Stepwise replacements in a nanobody directed at a CHAP domain-containing protein

The target was a CHAP domain-containing protein from Pseudomonadota.

Target sequence: MVNVDEFADELRANAGKISQRQCATYVRKALAAGGANTDAHPAEAKNYGSLLARNGYSIVPIDEPERFIPKKGDIVVFQPAKGGNKAGHIQGYDGKNWVSDFVQTGFWPGPVYRRERPSYVVYRP

Starting nanobody, numbered sequentially along the chain: QVQLQESGGGSVQAGGSLRLSCVASGSIFRDSDMDWYRQAPGKQRELVAGINRFGGADYGDFVKGRFTISRDNAKNTVYLQMDSLKPEDTAVYYCAAVLIRGGSEVGEYWGHGTQVTVSS

The predicted pose of the binder on its target:
């Protein structure tokens, strides 16, 4: 079982102010700090579902991100948005904010994702 | 009234640099995510860079490390440092402020744009 406090602490501690398309690396390091097995991890964020599943994460079905109340340790995996990074995006909830390689202002990591609303899956440990 | 005013555009040769500024009037700057968009003739407006109210930044794919967005909350100003400019960067650049409350967009404001022209 992933330790959500260690995950969240590591994720927030490492978040930078400028995105460099390294969201998967940052979330993976936080997963490892929480005790997850990250061996043989995918290269791209959009493919992280299998890594999360083998670490005991369950899918949380949600209808609307605006009504979703996250819990510390929740992770969202996004498919690519048109005009955005082809690797997709991944983020974790630290108890206050969604965080990837930077602290986000909301569920959507930025204006491209907020506009395009690509498919996503929410995972909970 | 919220008003955004861009400045710093102009003409440069390929490989050159420009620094764009956008000053926000009104009280919303510190609570806003700030974006730079651009639009070339005959093309759709596209995101160049965005910086959220916490300082987290993201960039359009075409930027490839050439541009840096930053903000100065004391001056209500967002900047776009553009280095290694290419002729395909020629466009009108627009500043936008997006007010986010509770994870939802509750306001969107746009500047009038500043022209950037990059000659070969």
């Amino acid at each position: 079982m992933v330790n959500v406090d260690e995950f969240a602490d590591e994720l927030r501690a490492n978040a930078g102010k400028i995105s460099q398309r390294q969201c998967a690396t940052y979330v993976r390091k936080a997963l490892a700090a929480g005790g997850a097995n990250t061996d043989a991890h995918p290269a791209e964020a959009k493919n992280y579902g299998s890594l999360l599943a083998r670490n005991g994460y369950s899918i949380v079905p949600i209808d609307e991100p605006e009504r979703f109340i996250p819990k510390k340790g929740d992770i969202v995996v996004f498919q690519p948005a048109k005009g955005g990074n082809k690797a997709g995006h991944i983020q974790g909830y630290d108890g206050k904010n969604w965080v990837s390689d930077f602290v986000q202002t909301g569920f959507w990591p930025g204006p491209v994702y907020r506009r395009e609303r690509p498919s996503y899956v929410v995972y909970r440990p | 009234q919220v008003q955004l005013q861009e400045s710093g555009g102009g003409s440069v040769q390929a490989g050159g640099s420009l620094r764009l500024s956008c000053v926000a009037s009104g009280s919303i700057f510190r609570d806003s995510d700030m974006d730079w968009y651009r639009q070339a003739p005959g093309k759709q407006r596209e995101l160049v860079a965005g910086i959220n109210r916490f300082g987290g930044a993201d960039y359009g794919d075409f930027v490839k490390g050439r541009f840096t967005i930053s903000r100065d909350n004391a001056k209500n100003t967002v900047y776009l440092q553009m280095d290694s400019l290419k002729p395909e960067d020629t466009a009108v650049y627009y500043c936008a402020a997006v007010l986010i409350r509770g994870g939802s967009e509750v306001g969107e404001y746009w500047g009038h744009g500043t022209q950037v022209t990059v000659s070969s």

All structures and changes in binding came from computational prediction rather than laboratory measurement.

The first step, Gly103Ala, replaced a CDR3 glycine that grazed target Thr105 and Gly106. Predicted binding was weaker than for the starting design, which remained the template. The variant could not be placed reliably on the target, so no contacts explained the loss.

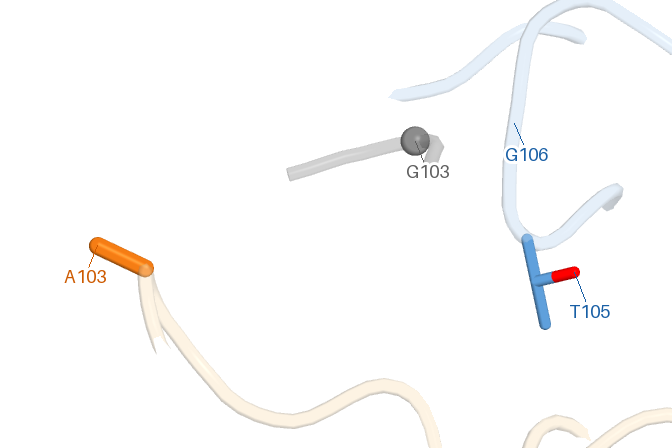
Gly103Ala overlaid on the template pose near target Thr105 and Gly106, with the old residue gray, the new one orange and target residues blue. Dashes in these pictures mark polar contacts in a single prediction; the text counts only contacts that most of the models share.

Asp35Glu and Glu108Phe were made together. In CDR1, Asp35 rested against target Pro111, while Glu108 in CDR3 only brushed target Arg115. The pair was predicted to bind more weakly than the template. Glu35 kept the proline contact and added salt bridges to target Arg114 and Arg115, and Phe108 stayed peripheral, so the contacts did not account for the result.

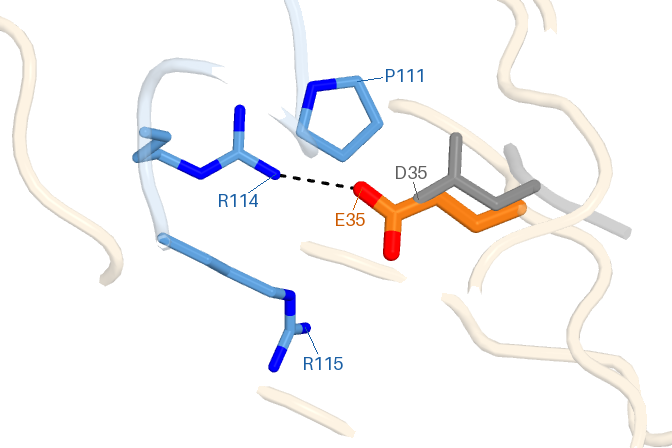
Asp35Glu with target Pro111, Arg114 and Arg115.

Tyr59Glu altered a CDR2 residue whose backbone hydrogen-bonded to target Arg21. It scored below the template. No dependable pose emerged, and thus no sign that the new carboxylate could pair with that arginine.

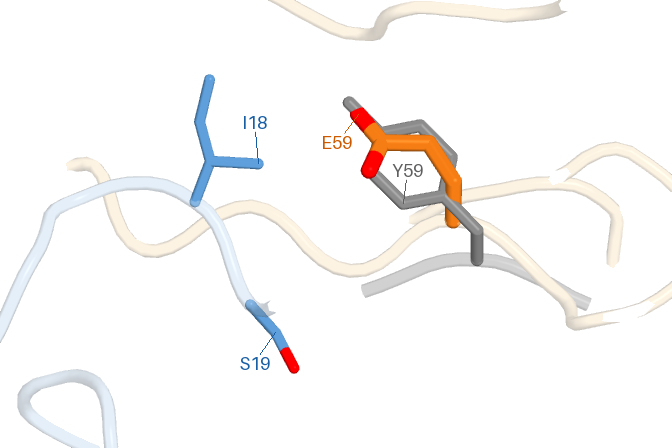
Tyr59Glu overlaid on the template pose near target Ile18 and Ser19.

Val98Pro changed a CDR3 residue in marginal contact with target Arg114. The replacement was predicted to be highly damaging. The binding mode became uncertain, possibly because proline, which restricts the backbone and lacks an amide hydrogen, distorted the base of the loop.

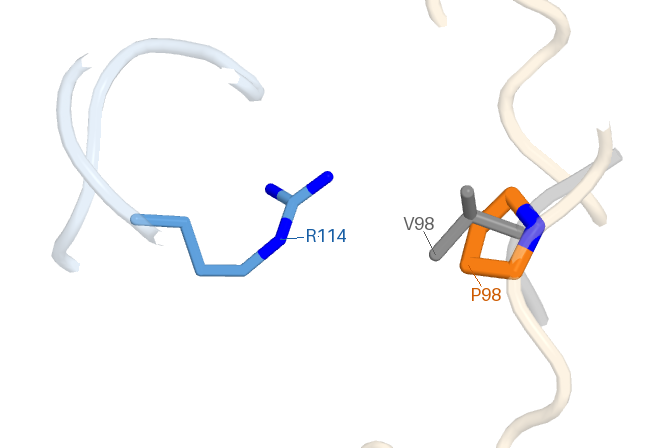
Val98Pro overlaid on the template pose near target Arg114.

Val98Phe revisited that position alongside Ala57Trp. Ala57, in CDR2, lay against target Ile18 and shared a backbone hydrogen bond with target Ser19. Predicted binding was much weaker. No reliable complex was obtained, and either aromatic ring may have been too bulky for its site.

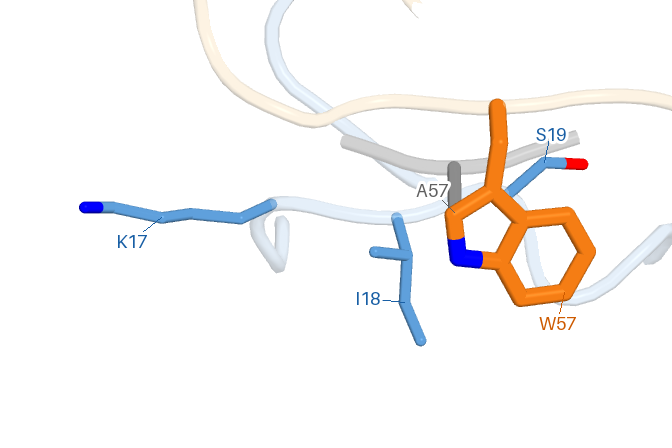
Ala57Trp with target Lys17, Ile18 and Ser19.

Asp33Glu lengthened a CDR1 side chain that both touched and hydrogen-bonded to target Thr105. The variant scored far below the template and had no well-defined pose. Because the charge was unchanged, the site probably depended on the shorter reach of aspartate.

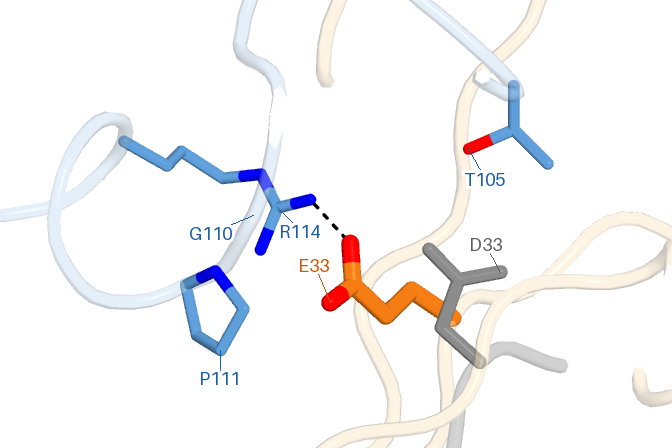
Asp33Glu with target Thr105, Gly110, Pro111 and Arg114.

Gly103Ala was next combined with Glu105Ile. In CDR3, Gly103 grazed target Thr105 and Gly106, and Glu105 scarcely reached target Arg114. The pair was predicted to bind more tightly and became the template. Ala103 nestled against target Pro65, Glu66 and Phe107, with a hydrogen bond from its backbone to target Trp108. Binder Ile105 and Ile100 both leaned on target Arg114, and binder Gly102 gained a backbone hydrogen bond with target Phe107. Since Ala103 alone had scored lower, Ile105 made the difference in this background, perhaps by settling the loop against the aliphatic part of the arginine. Ile105 was not tested alone.

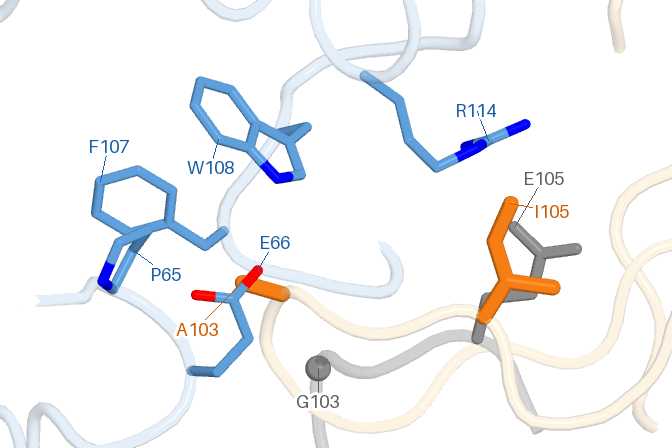
Gly103Ala and Glu105Ile with target Pro65, Glu66, Phe107, Trp108 and Arg114, the earlier binder overlaid on the variant's pose.

Gly56Glu and Ser104Tyr followed. Gly56, in CDR2, made a main-chain hydrogen bond with target Lys17, and Ser104, in CDR3, lightly touched target Glu66. Predicted binding was much weaker than for the new template. The pose was unresolved, and the effects of added charge and added bulk could not be separated.

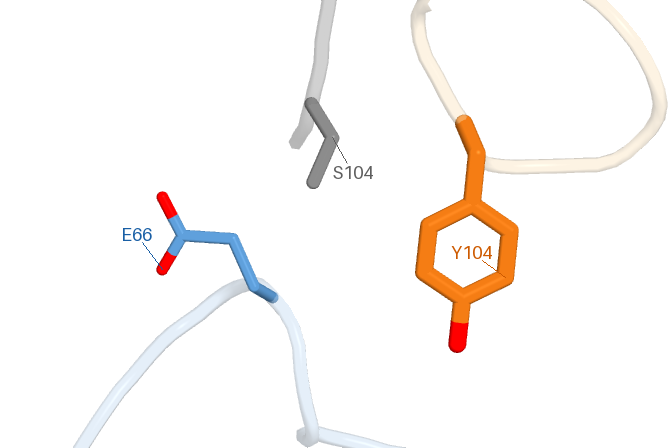
Ser104Tyr overlaid on the template pose near target Glu66.

Asp35Asn neutralized the residue resting on target Pro111, while Gly56Asp put an acid at the position bonded to target Lys17. Together they were predicted to be very damaging, and the nanobody had no clear placement. Both variants with an acid at binder position 56 had thus fared poorly despite the nearby lysine, although each carried a second replacement.

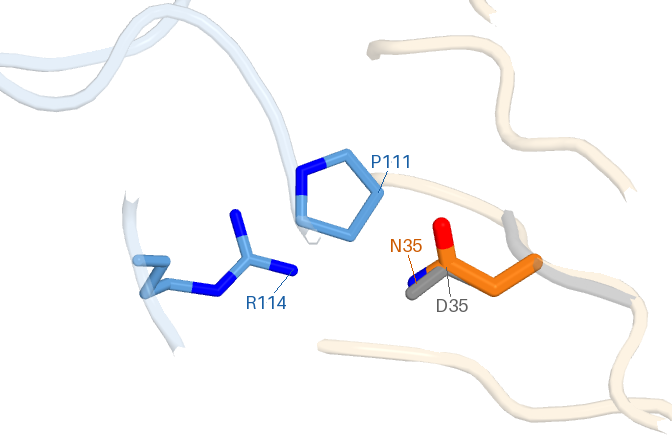
Asp35Asn overlaid on the template pose near target Pro111 and Arg114.

Asp33Thr and Ala103Trp changed, respectively, the hydrogen-bonding partner of target Thr105 and the alanine seated against target Pro65, Glu66 and Phe107. This variant scored far below the template and gave no trustworthy pose. Loss of the carboxylate, crowding by the indole ring, or both could have been responsible.

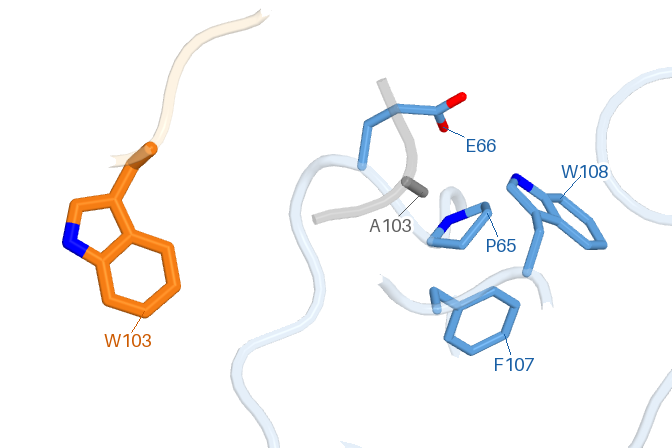
Ala103Trp overlaid on the template pose near target Pro65, Glu66, Phe107 and Trp108.

Ala103Gly removed the methyl group from that same patch, and Ser104Arg replaced the serine bordering target Glu66. The nanobody was predicted to bind much more weakly. With the complex uncertain, there was no evidence of a new salt bridge; the glycine may have loosened the loop, or the arginine may not have fitted.

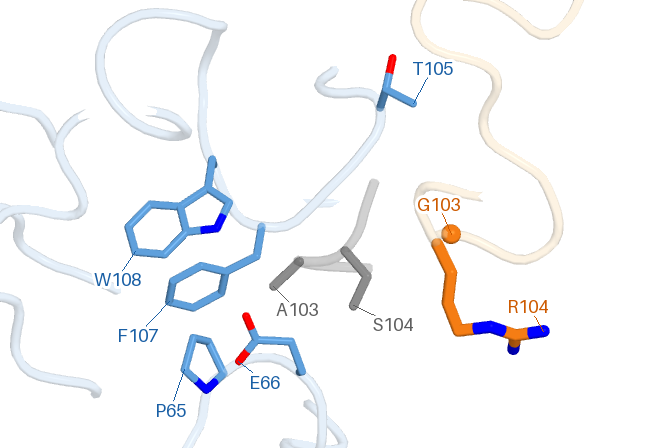
Ala103Gly and Ser104Arg overlaid on the template pose near target Pro65, Glu66, Thr105, Phe107 and Trp108.

Gly50Arg introduced a long, charged side chain at a CDR2 position with no consistent target contact. Predicted binding was far weaker. No convincing pose was found, plausibly because the arginine lacked room or brought positive charge too near target Arg114.

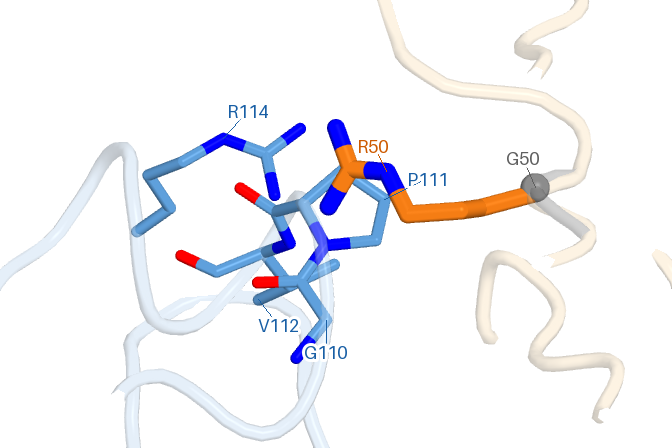
Gly50Arg overlaid on the template pose near target Gly110, Pro111, Val112 and Arg114.

Ala103Gly and Ile105Gly removed two CDR3 side chains, the first touching target Pro65, Glu66 and Phe107 and the second target Arg114. The combination was predicted to be severely damaging. The variant lacked a settled position, consistent with lost nonpolar contact and a more flexible loop.

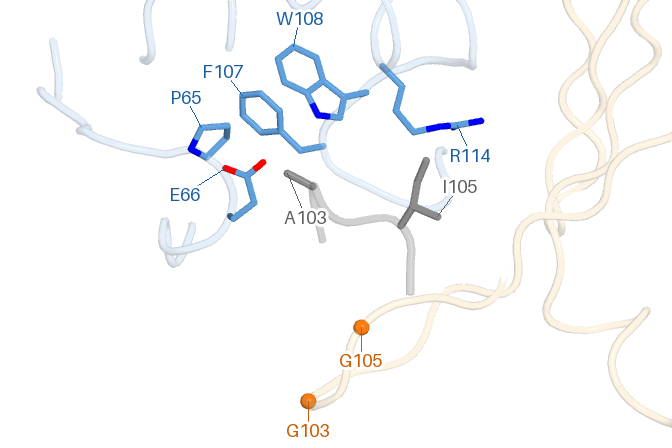
Ala103Gly and Ile105Gly overlaid on the template pose near target Pro65, Glu66, Phe107, Trp108 and Arg114.

Gly56Ala added a methyl group to the CDR2 residue whose backbone bonded to target Lys17. Predicted binding was much stronger, and this variant became the template. Ala56 retained the hydrogen bond and gained contact with target Phe102, although binder Phe54 lost its contact with target Thr105. A small nonpolar group probably suited the aromatic ring better than the acids tried earlier, and alanine may also have stiffened the loop.

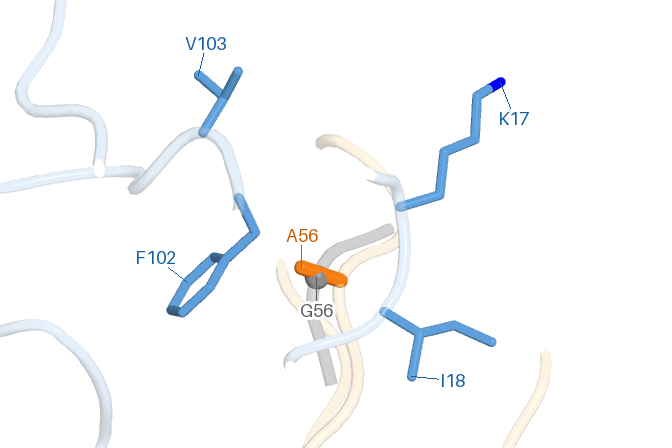
Gly56Ala with target Lys17, Ile18, Phe102 and Val103.

Phe54Leu was paired with Gly102Arg. Phe54, in CDR2, lay over target Val103 and Gln104, while Gly102, in CDR3, bonded backbone to backbone with target Phe107. The pair scored far below the updated template and could not be positioned with confidence. Leucine may have covered less surface, or arginine may have obstructed the close approach of the two backbones.

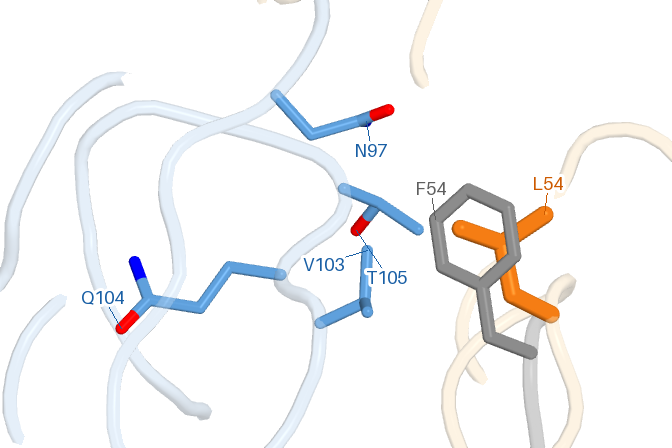
Phe54Leu with target Asn97, Val103, Gln104 and Thr105.

Ala103Val enlarged the side chain facing target Pro65, Glu66 and Phe107. The variant was predicted to bind much more weakly. Yet the valine touched the same residues, binder Asp33 and Asp35 gained salt bridges to target Arg114, and binder Phe54 again met target Thr105. The contacts therefore did not explain the loss, though the branched side chain might have strained the loop.

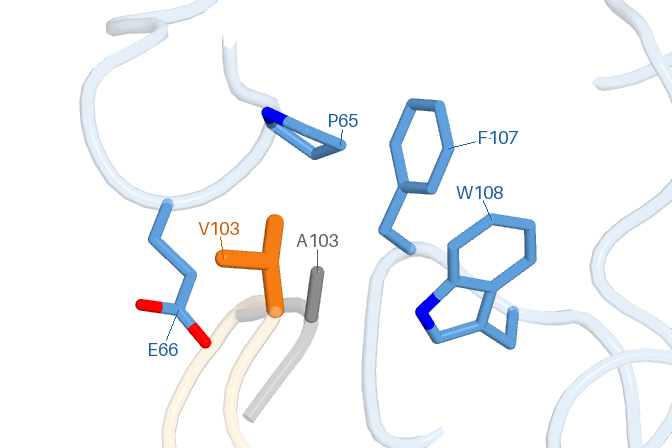
Ala103Val with target Pro65, Glu66, Phe107 and Trp108.

Asn52Tyr and Ile100His were introduced in one step. Asn52, in CDR2, hydrogen-bonded to the backbone of target Val103, and Ile100, in CDR3, sat against target Thr105 and Arg114. Predicted binding was far weaker, with no credible pose. Either the loss of a compact hydrogen-bonding group or the exchange of an aliphatic side chain for a polar ring could have contributed.

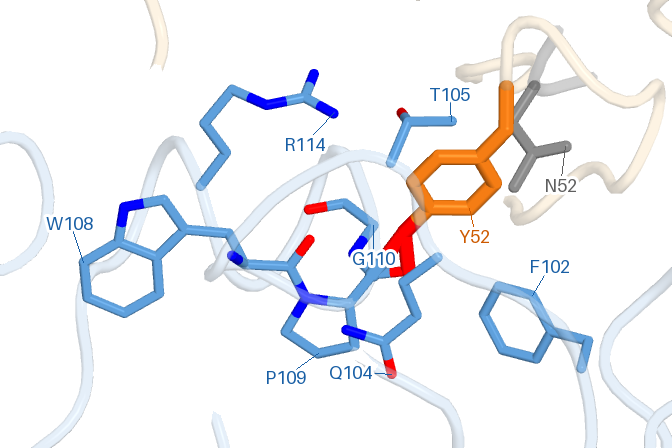
Asn52Tyr with target Phe102, Gln104, Thr105, Trp108, Pro109, Gly110 and Arg114.

The best design overall carried Gly56Ala, Gly103Ala and Glu105Ile. It had a confidently modelled interface and was predicted to bind much more tightly than the starting nanobody.

Final sequence: QVQLQESGGGSVQAGGSLRLSCVASGSIFRDSDMDWYRQAPGKQRELVAGINRFGAADYGDFVKGRFTISRDNAKNTVYLQMDSLKPEDTAVYYCAAVLIRGASIVGEYWGHGTQVTVSS

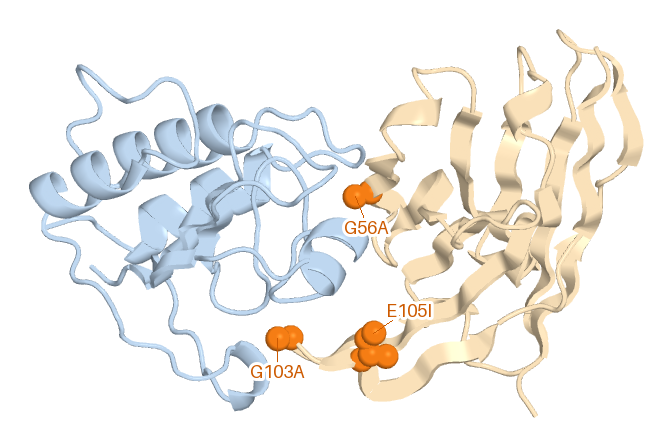
The final complex, with the target pale blue, the nanobody pale orange and side chains that differ from the start as orange spheres.

Taken together, the predictions favored modest nonpolar additions around preserved backbone hydrogen bonds. These were alanine at binder position 56, against target Phe102, and alanine at binder position 103, against target Pro65, Glu66 and Phe107. The latter was favored only when accompanied by binder Ile105, which joined Ile100 against target Arg114. The preferred interface also kept the short polar side chains of binder Asp33 and Asn52, bonded to target Thr105 and the target Val103 backbone, along with aromatic Phe54 and compact Gly102. Of those four, only Asp33 was tested alone. Binder Leu47, Arg53 and Asp58 met target Pro111, Thr105 and Arg21, respectively, but were never varied.

The predictions disfavored glutamate at binder positions 33 and 59, arginine at 50, proline at 98 and valine at 103. Acids at binder position 56, and glycine or tryptophan in place of Ala103, also appeared unfavorable, though only in paired replacements. Both variants that gained salt bridges to target Arg114 scored below their templates, suggesting that close fit mattered more on this surface than additional charge pairing.